The binder, an antibody Fv, covered the N-terminal helix of a bacterial GyrI-like small molecule binding domain-containing protein, together with part of a second helix, nearby strands and a loop near the C-terminus. All structures and binding effects described here were computed and would need confirmation by experiment.

Target sequence: MNQEEYIQLGLNGEAPLKIIMRGSIEEVETNKVGVVSIVFATMDKKLAAEKIKEWSSKESQSYYMVYSVPLDTDLTALEHYPSIAITKEDLA

Starting design: VH: QVQLVQSGAEVKKPGASVKVSCKASGYSDDSYIINWMRQAPGQGLEWMGWIINELDTTKYADKFQGRVTFTLDTSISTAYMELSRLRSDDTAVYYCARVEVKEGYYSEYWGQGTLVTVSS VL: DVVMTQSPLSLPVTLGQPASISCRSSQSPSFFGGGPTLHWYLQKPGQSPQLLIYKVSNRFSGVPDRFSGSGSGTDFTLKISRVEAEDVGVYYCMQNGKSPYTFGQGTKLEIK

A model of the two together, with the target as the first chain:
Amino acid sequence: MNQEEYIQLGLNGEAPLKIIMRGSIEEVETNKVGVVSIVFATMDKKLAAEKIKEWSSKESQSYYMVYSVPLDTDLTALEHYPSIAITKEDLA
Amino acid sequence: QVQLVQSGAEVKKPGASVKVSCKASGYSDDSYIINWMRQAPGQGLEWMGWIINELDTTKYADKFQGRVTFTLDTSISTAYMELSRLRSDDTAVYYCARVEVKEGYYSEYWGQGTLVTVSS
Amino acid sequence: DVVMTQSPLSLPVTLGQPASISCRSSQSPSFFGGGPTLHWYLQKPGQSPQLLIYKVSNRFSGVPDRFSGSGSGTDFTLKISRVEAEDVGVYYCMQNGKSPYTFGQGTKLEIK
Repeated sequence: MNQEEYIQLGLNGEAPLKIIMRGSIEEVETNKVGVVSIVFATMDKKLAAEKIKEWSSKESQSYYMVYSVPLDTDLTALEHYPSIAITKEDLA
Repeated sequence: QVQLVQSGAEVKKPGASVKVSCKASGYSDDSYIINWMRQAPGQGLEWMGWIINELDTTKYADKFQGRVTFTLDTSISTAYMELSRLRSDDTAVYYCARVEVKEGYYSEYWGQGTLVTVSS
Repeated sequence: DVVMTQSPLSLPVTLGQPASISCRSSQSPSFFGGGPTLHWYLQKPGQSPQLLIYKVSNRFSGVPDRFSGSGSGTDFTLKISRVEAEDVGVYYCMQNGKSPYTFGQGTKLEIK
């Protein structure tokens, strides 16, 4: 699955809570650092779809992803759980 | 259980436009991505872009930007690809592919292809 | 653009023997470390492409277990443990992690 396919999976999960995470590369002095943030949370799937579309189209330097988040669950057991990896290639 | 049926072969002159349809039949989901590809005779596959139903968004490969338009008519479960200002090197078989994704579920369906011949 | 390079481009194989196809990308086809979004397709003669392997090593529904995929970074491999007559066609690797999505040149598998 790629980014577009994971967005579909994140929007269409059964859990009503949707979160949007942002990954970005930021400069601190002469170094690059990866920053991952939760930037939106909603129980409204349509609003989540509107926000992921809006932010993904307007911010070329940032990566956005949406997730369906069940409560009282080990989220790492989900196929598509809240995580963004920043790799060495991303920081180059 | 989705089948994609594309419109029939077309012969066009340079400078014309072509519109290829891709109709889904059988059980279908409201959340899907349509990719468009083409394959020149005897050659490999080339991605043209995608349209996402749920997001009402399109992405076009840079080489087609300005000449290609993807649309959906959800009332008849049909996707369209229109390519304008045709050149002889646009001669190819054009494919639509539909991707549906849910938890524990991934499916990909391809249309049968549409030959578009551009000749003077 | 991420350039996908396949080797070999022509692969004659004796029935029942193994086959191996290499695919290399000019840069990692990952999105923010989401792992390589590299896939393998078979186009049988006169047919549309069909998905065999998605995300490097996952067999698509209905694909026989004699097909396996592996790789990481920029180097990927499709293996067929025992080639059957129905395996004839052109094999493509494809990446959809970075825009534009790109295919390898294709590897034509034939029975010799």

Binder residues are marked HC (heavy chain) or LC (light chain), and unmarked residues belong to the target. Numbering is sequential along each chain.

In round 1, predicted engagement of the target by the HC I33T variant waned relative to the starting design, which remained the reference. In CDR-H1, isoleucine had rested against E4, E5 and Q8. Threonine kept E4 and hydrogen-bonded to Q8, but the pose shifted and hydrogen bonds elsewhere to Q8, N12 and K53 disappeared, perhaps outweighing the gain.

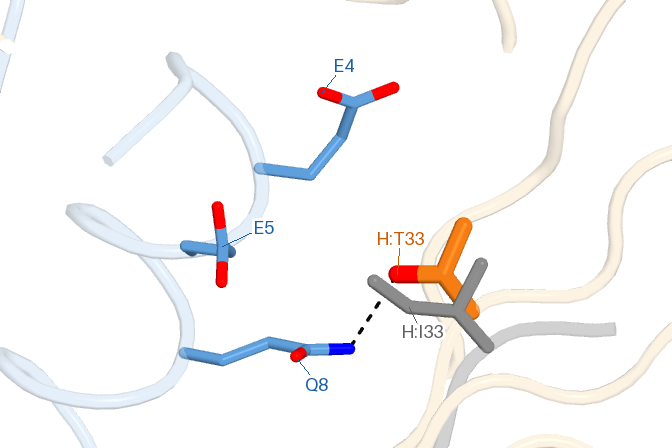
HC I33T is shown beside E4, E5 and Q8, with the old side chain gray, the new one orange and target residues blue. The close-ups each come from a single predicted structure, whose polar contacts are dashed; some don't hold up in repeat predictions, and the text doesn't count them.

In round 2, LC N96D was predicted to make a better binder, and the variant became the reference. In CDR-L3, a backbone hydrogen bond to N2 gave way to one from aspartate. The carboxylate may have been a good enough acceptor to offset its proximity to acidic E5.

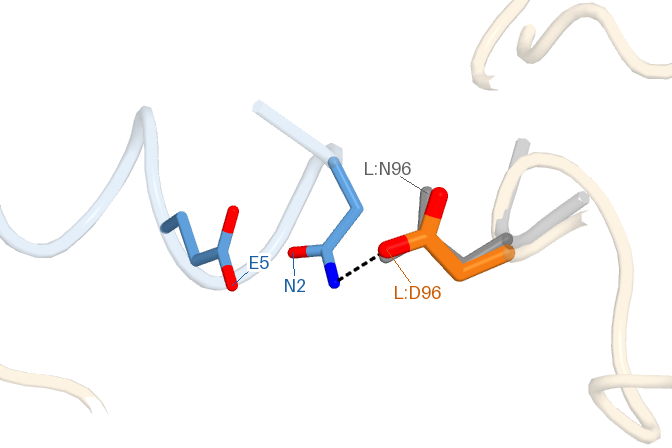
LC N96D is shown with N2 and E5.

Checked computationally in round 3, HC Y106V/LC F31M looked like a large downgrade. The CDR-H3 tyrosine had lain against M1 and hydrogen-bonded to E5, whereas valine made no lasting contact. In CDR-L1, phenylalanine had nestled among N2, Q3, Y6 and Y63, while methionine only grazed Q61, S62, Y63 and D90. Losing either ring could have been responsible.

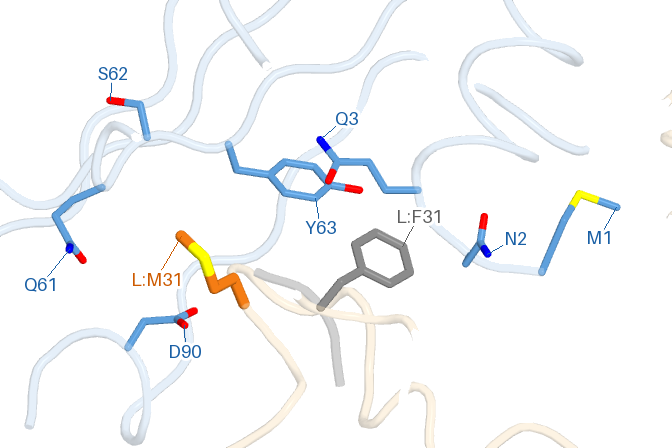
LC F31M is shown with N2, Q3, Y63 and D90.

In round 4, the modelled affinity of HC E54W/LC G33W seemed far lower than the reference's. The CDR-H2 tryptophan met L11 but forfeited glutamate's salt bridge to K45 and hydrogen bond to N12. The CDR-L1 tryptophan reached Y6, Y63 and I84, so added hydrophobic contact did not ensure improvement.

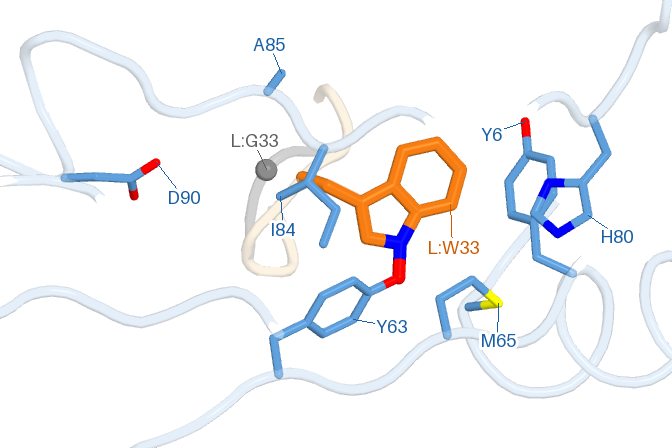
LC G33W is shown with Y6, Y63 and I84.

In round 5, computed engagement by HC L55F/LC K55R weakened. In CDR-H2, phenylalanine lay along K45, K46 and A49 without leucine's backbone hydrogen bond to K53. In CDR-L2, arginine merely brushed M1 and Y6, where lysine had hydrogen-bonded to Y6. Either lost bond may have mattered.

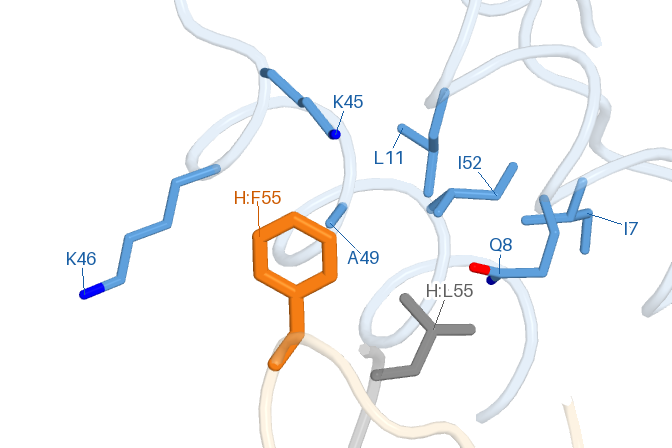
HC L55F is shown with K45, K46 and A49.

Against the reference, LC F32M in round 6 was predicted to leave binding about unchanged, and it was not kept. Methionine covered the same patch as phenylalanine (G23, I25, Y63, I84, I86 and D90) and added a backbone hydrogen bond to Y63. This largely nonpolar surface apparently accepted either hydrophobic side chain.

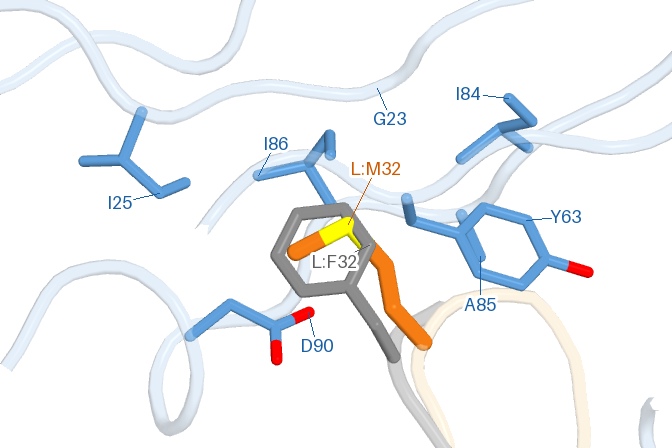
LC F32M is shown with I25, Y63, I84 and I86.

When modelled in round 7, HC E54L/LC G33E appeared to be a substantial downgrade. Leucine touched K45 but could neither pair with its charge nor hydrogen-bond to N12, and the new LC glutamate scarcely reached A85. As in round 4, both positions changed together, so their effects could not be separated.

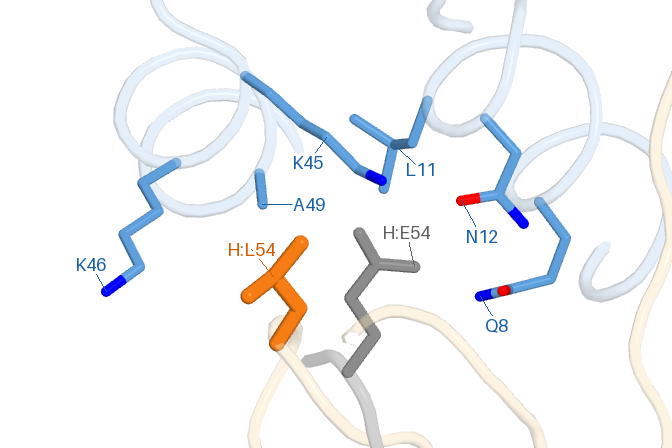
HC E54L is shown with N12 and K45.

In round 8, the predicted affinity of HC I33E/LC F31L was much lower than the reference's. Glutamate brought a negative charge next to E4 and gave up packing against E5 and Q8. Leucine retained N2, Q3 and Y63 but lost Y6. Repulsion and reduced packing were both plausible causes.

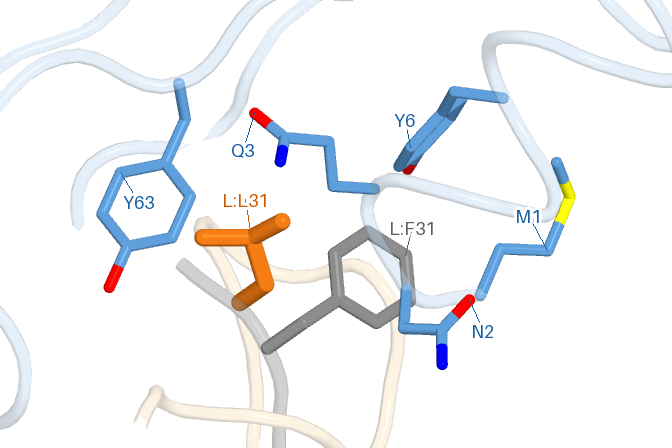
LC F31L is shown with N2, Q3, Y6 and Y63.

In round 9, predicted engagement by HC S31V/LC T37S intensified, and both substitutions joined the reference. The CDR-H1 serine had hydrogen-bonded to Q8 and N12; valine leaned on L11 and held N12 through a backbone hydrogen bond. HC D30 also gained contact with N12, and HC V101 with Q8. LC position 37 stayed peripheral, making nonpolar contact with L11 an attractive explanation, although neither substitution was tested alone.

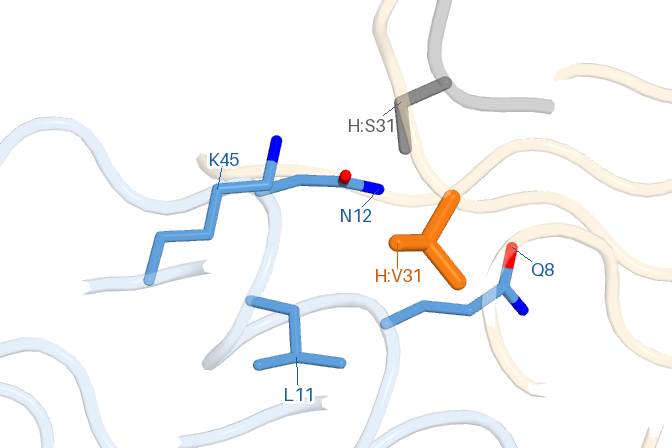
HC S31V is shown with Q8, L11 and N12.

Against this reference, HC D56N/LC F31V in round 10 was predicted to give a far poorer binder. The substitutions removed the CDR-H2 charge that paired with K53 and the ring that contacted N2, Q3, Y6, Y63 and M65. The variant could not be placed reliably, leaving its contacts unknown.

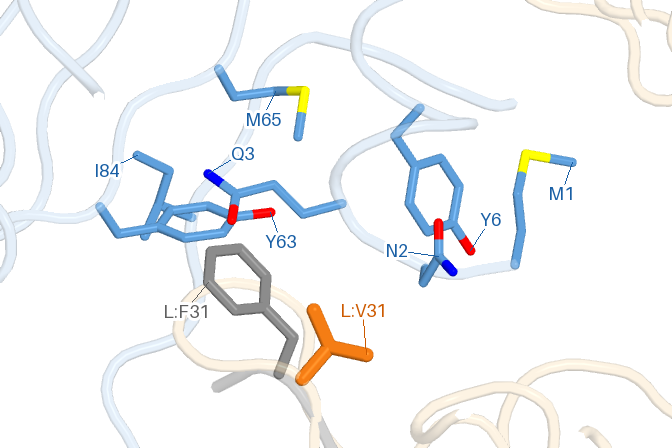
LC F31V is shown with Q3, Y6, Y63 and M65.

Evaluated computationally in round 11, HC D56Y/LC S28N looked like a major downgrade. Tyrosine only skimmed K53 in place of the salt bridge, while asparagine lost serine's marginal contact with E89. Together with round 10, this suggested, without isolating it, a role for the acidic side chain.

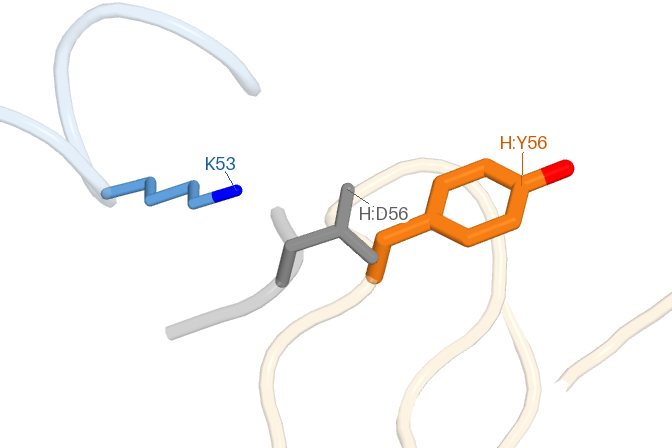
HC D56Y is shown with K53.

In round 12, the computed affinity of HC I33F fell far below the reference's. Phenylalanine touched E5 as well as isoleucine's partners, E4 and Q8, but LC contacts with M65, A85 and E5 were lost. The ring may have been too bulky to sit against the helix without disturbing the other chain.

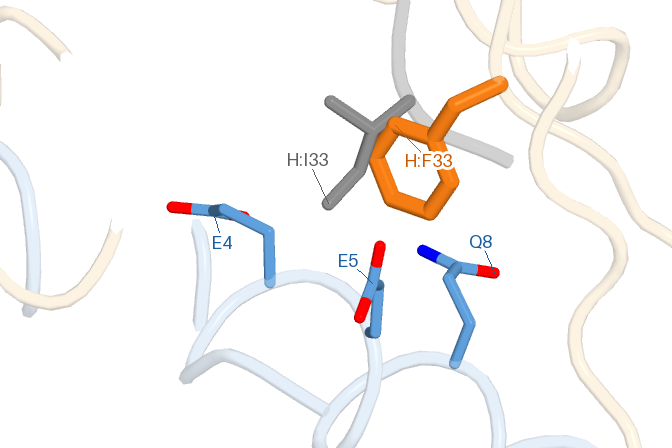
HC I33F is shown with E4, E5 and Q8.

In round 13, modelled engagement by HC I52F/L55W waned sharply. In CDR-H2, isoleucine had lightly touched E4 and leucine had rested on A49. The larger aromatic residues may have crowded the helices, but no dependable structure emerged to support this.

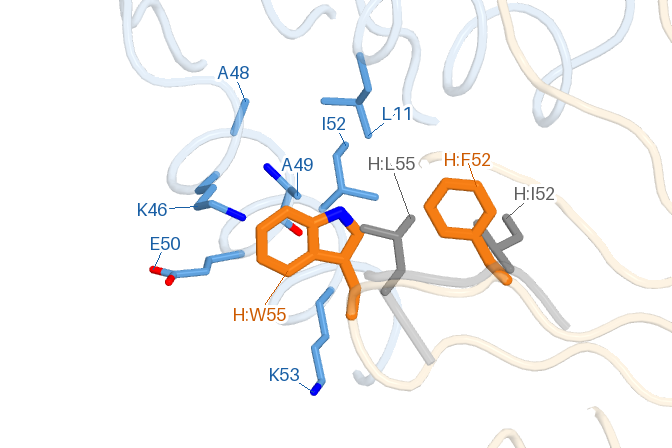
HC I52F/L55W is laid onto the earlier design's pose near L11, A49 and K53.

In round 14, HC T57L was expected to bind about as well as the reference and was not retained. Threonine had grazed K53 and S56, and leucine sat more firmly against S56. Neither this nor new contacts elsewhere with E4 and N2 brought a clear benefit.

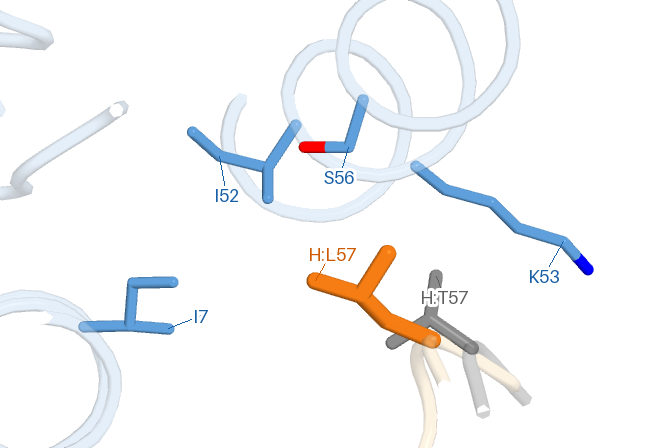
HC T57L is shown with K53 and S56.

As modelled in round 15, LC S28G/S37G looked like a steep downgrade. The glycines lost only faint contacts with E89 and N2, although HC V101 and LC K55 also stopped packing against E5. The local contacts hardly explained so large an effect; greater flexibility of CDR-L1 was one possibility.

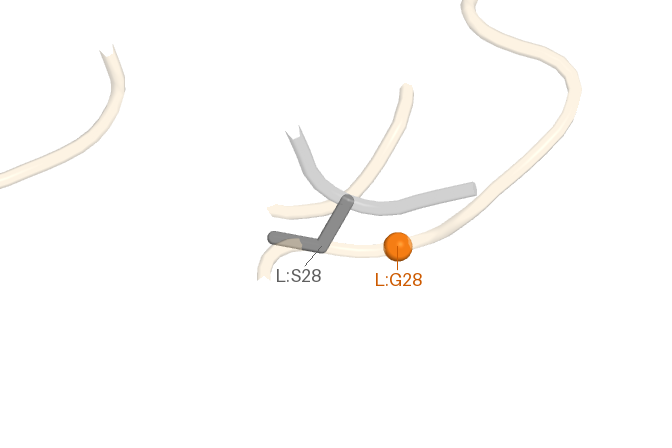
LC S28G is shown with the old binder laid onto the new pose and no target residue near enough to draw.

In round 16, the predicted affinity of LC G34L/D96S seemed far lower than the reference's. Glycine had formed a main-chain hydrogen bond with M1, and aspartate a backbone hydrogen bond to N2. The hold on the target's N-terminus may have been disrupted, but the variant's placement was too uncertain to tell.

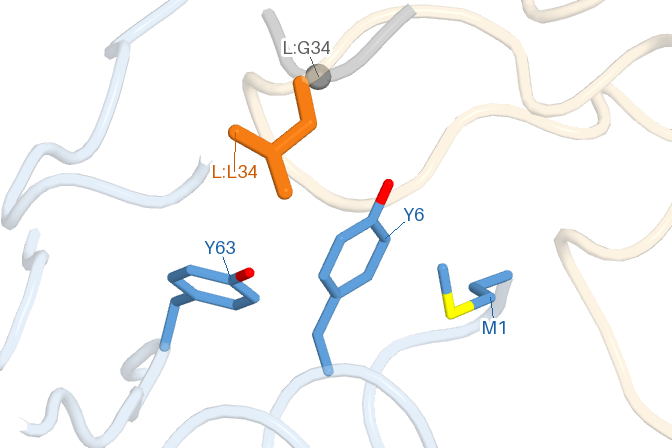
LC G34L is shown with M1, Y6 and Y63.

In round 17, computed engagement by HC I33T/LC G34M strengthened, and both substitutions entered the reference. Threonine traded packing against E4 and Q8 for a hydrogen bond to Q8, while HC W50 and HC I52 gained contacts with E4. Methionine gave up glycine's bond to M1 and settled against I84 and A85. HC I33T alone had fared worse in round 1, so methionine's nonpolar contacts may have helped, but the reference had also changed in between.

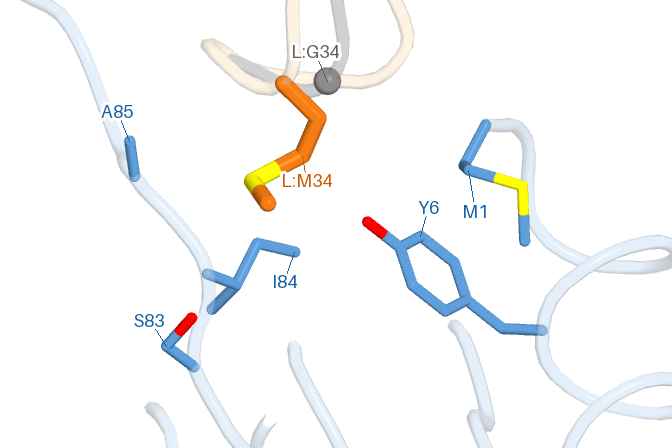
LC G34M is shown with M1, I84 and A85.

Against the updated reference, HC D30P/Y32N in round 18 was predicted to make a much poorer binder. Proline lost aspartate's contact with N12, while asparagine hydrogen-bonded to Q8, which tyrosine had scarcely reached. The pose shifted and HC V31 lost its hold on L11 and N12, suggesting that CDR-H1 no longer sat as well on the helix.

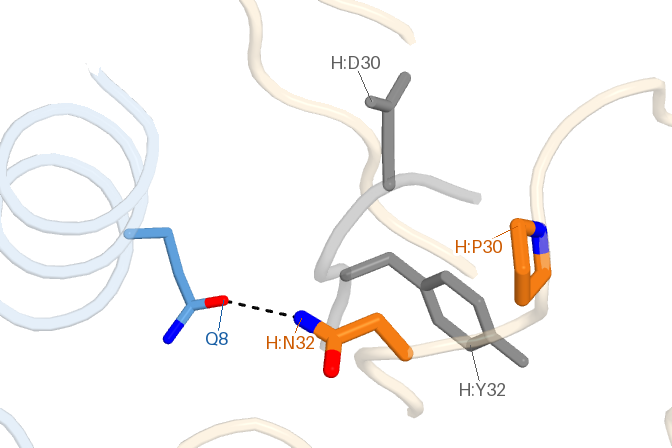
HC D30P/Y32N is shown near Q8, with the old binder laid onto the new pose.

The best design came from round 17 and carried HC S31V/I33T and LC G34M/T37S/N96D. It was predicted to bind far better than the starting design, with a confidently modelled interface.

Final design: VH: QVQLVQSGAEVKKPGASVKVSCKASGYSDDVYTINWMRQAPGQGLEWMGWIINELDTTKYADKFQGRVTFTLDTSISTAYMELSRLRSDDTAVYYCARVEVKEGYYSEYWGQGTLVTVSS VL: DVVMTQSPLSLPVTLGQPASISCRSSQSPSFFGMGPSLHWYLQKPGQSPQLLIYKVSNRFSGVPDRFSGSGSGTDFTLKISRVEAEDVGVYYCMQDGKSPYTFGQGTKLEIK

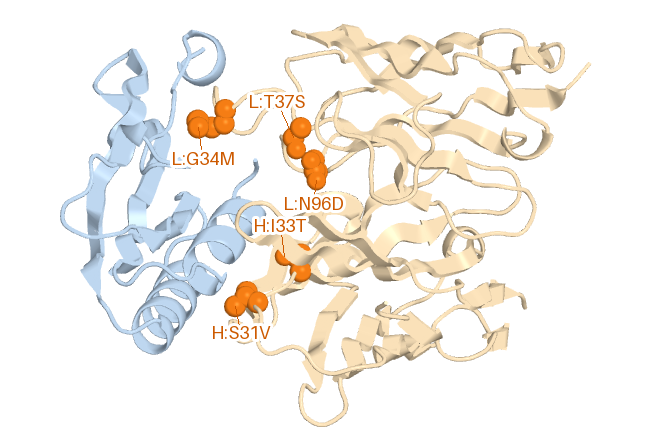
The final complex is shown with the target pale blue, the binder pale orange and side chains that differ from the start as orange spheres.

Overall, the predictions favored a binder that held the N-terminal helix with a mixture of compact side chains and hydrogen-bonding groups. These were HC V31 against L11, HC V101 along E5, Q8 and L9, HC W50 and LC Y101 bonded to E4, and LC D96 at N2. HC T33 at Q8 was favored only in combination. The patch around Y63 and I84 suited hydrophobic CDR-L1 residues: phenylalanine at LC 31, phenylalanine or methionine at LC 32, and probably methionine at LC 34. Paired substitutions also argued, less directly, for keeping HC Y106 and the acidic HC E54 and HC D56 near K45 and K53. The predictions disfavored phenylalanine at HC 33, as well as combinations that put an acid there, added aromatic bulk to CDR-H2, replaced CDR-L1 serines with glycine, or altered HC D30 and HC Y32.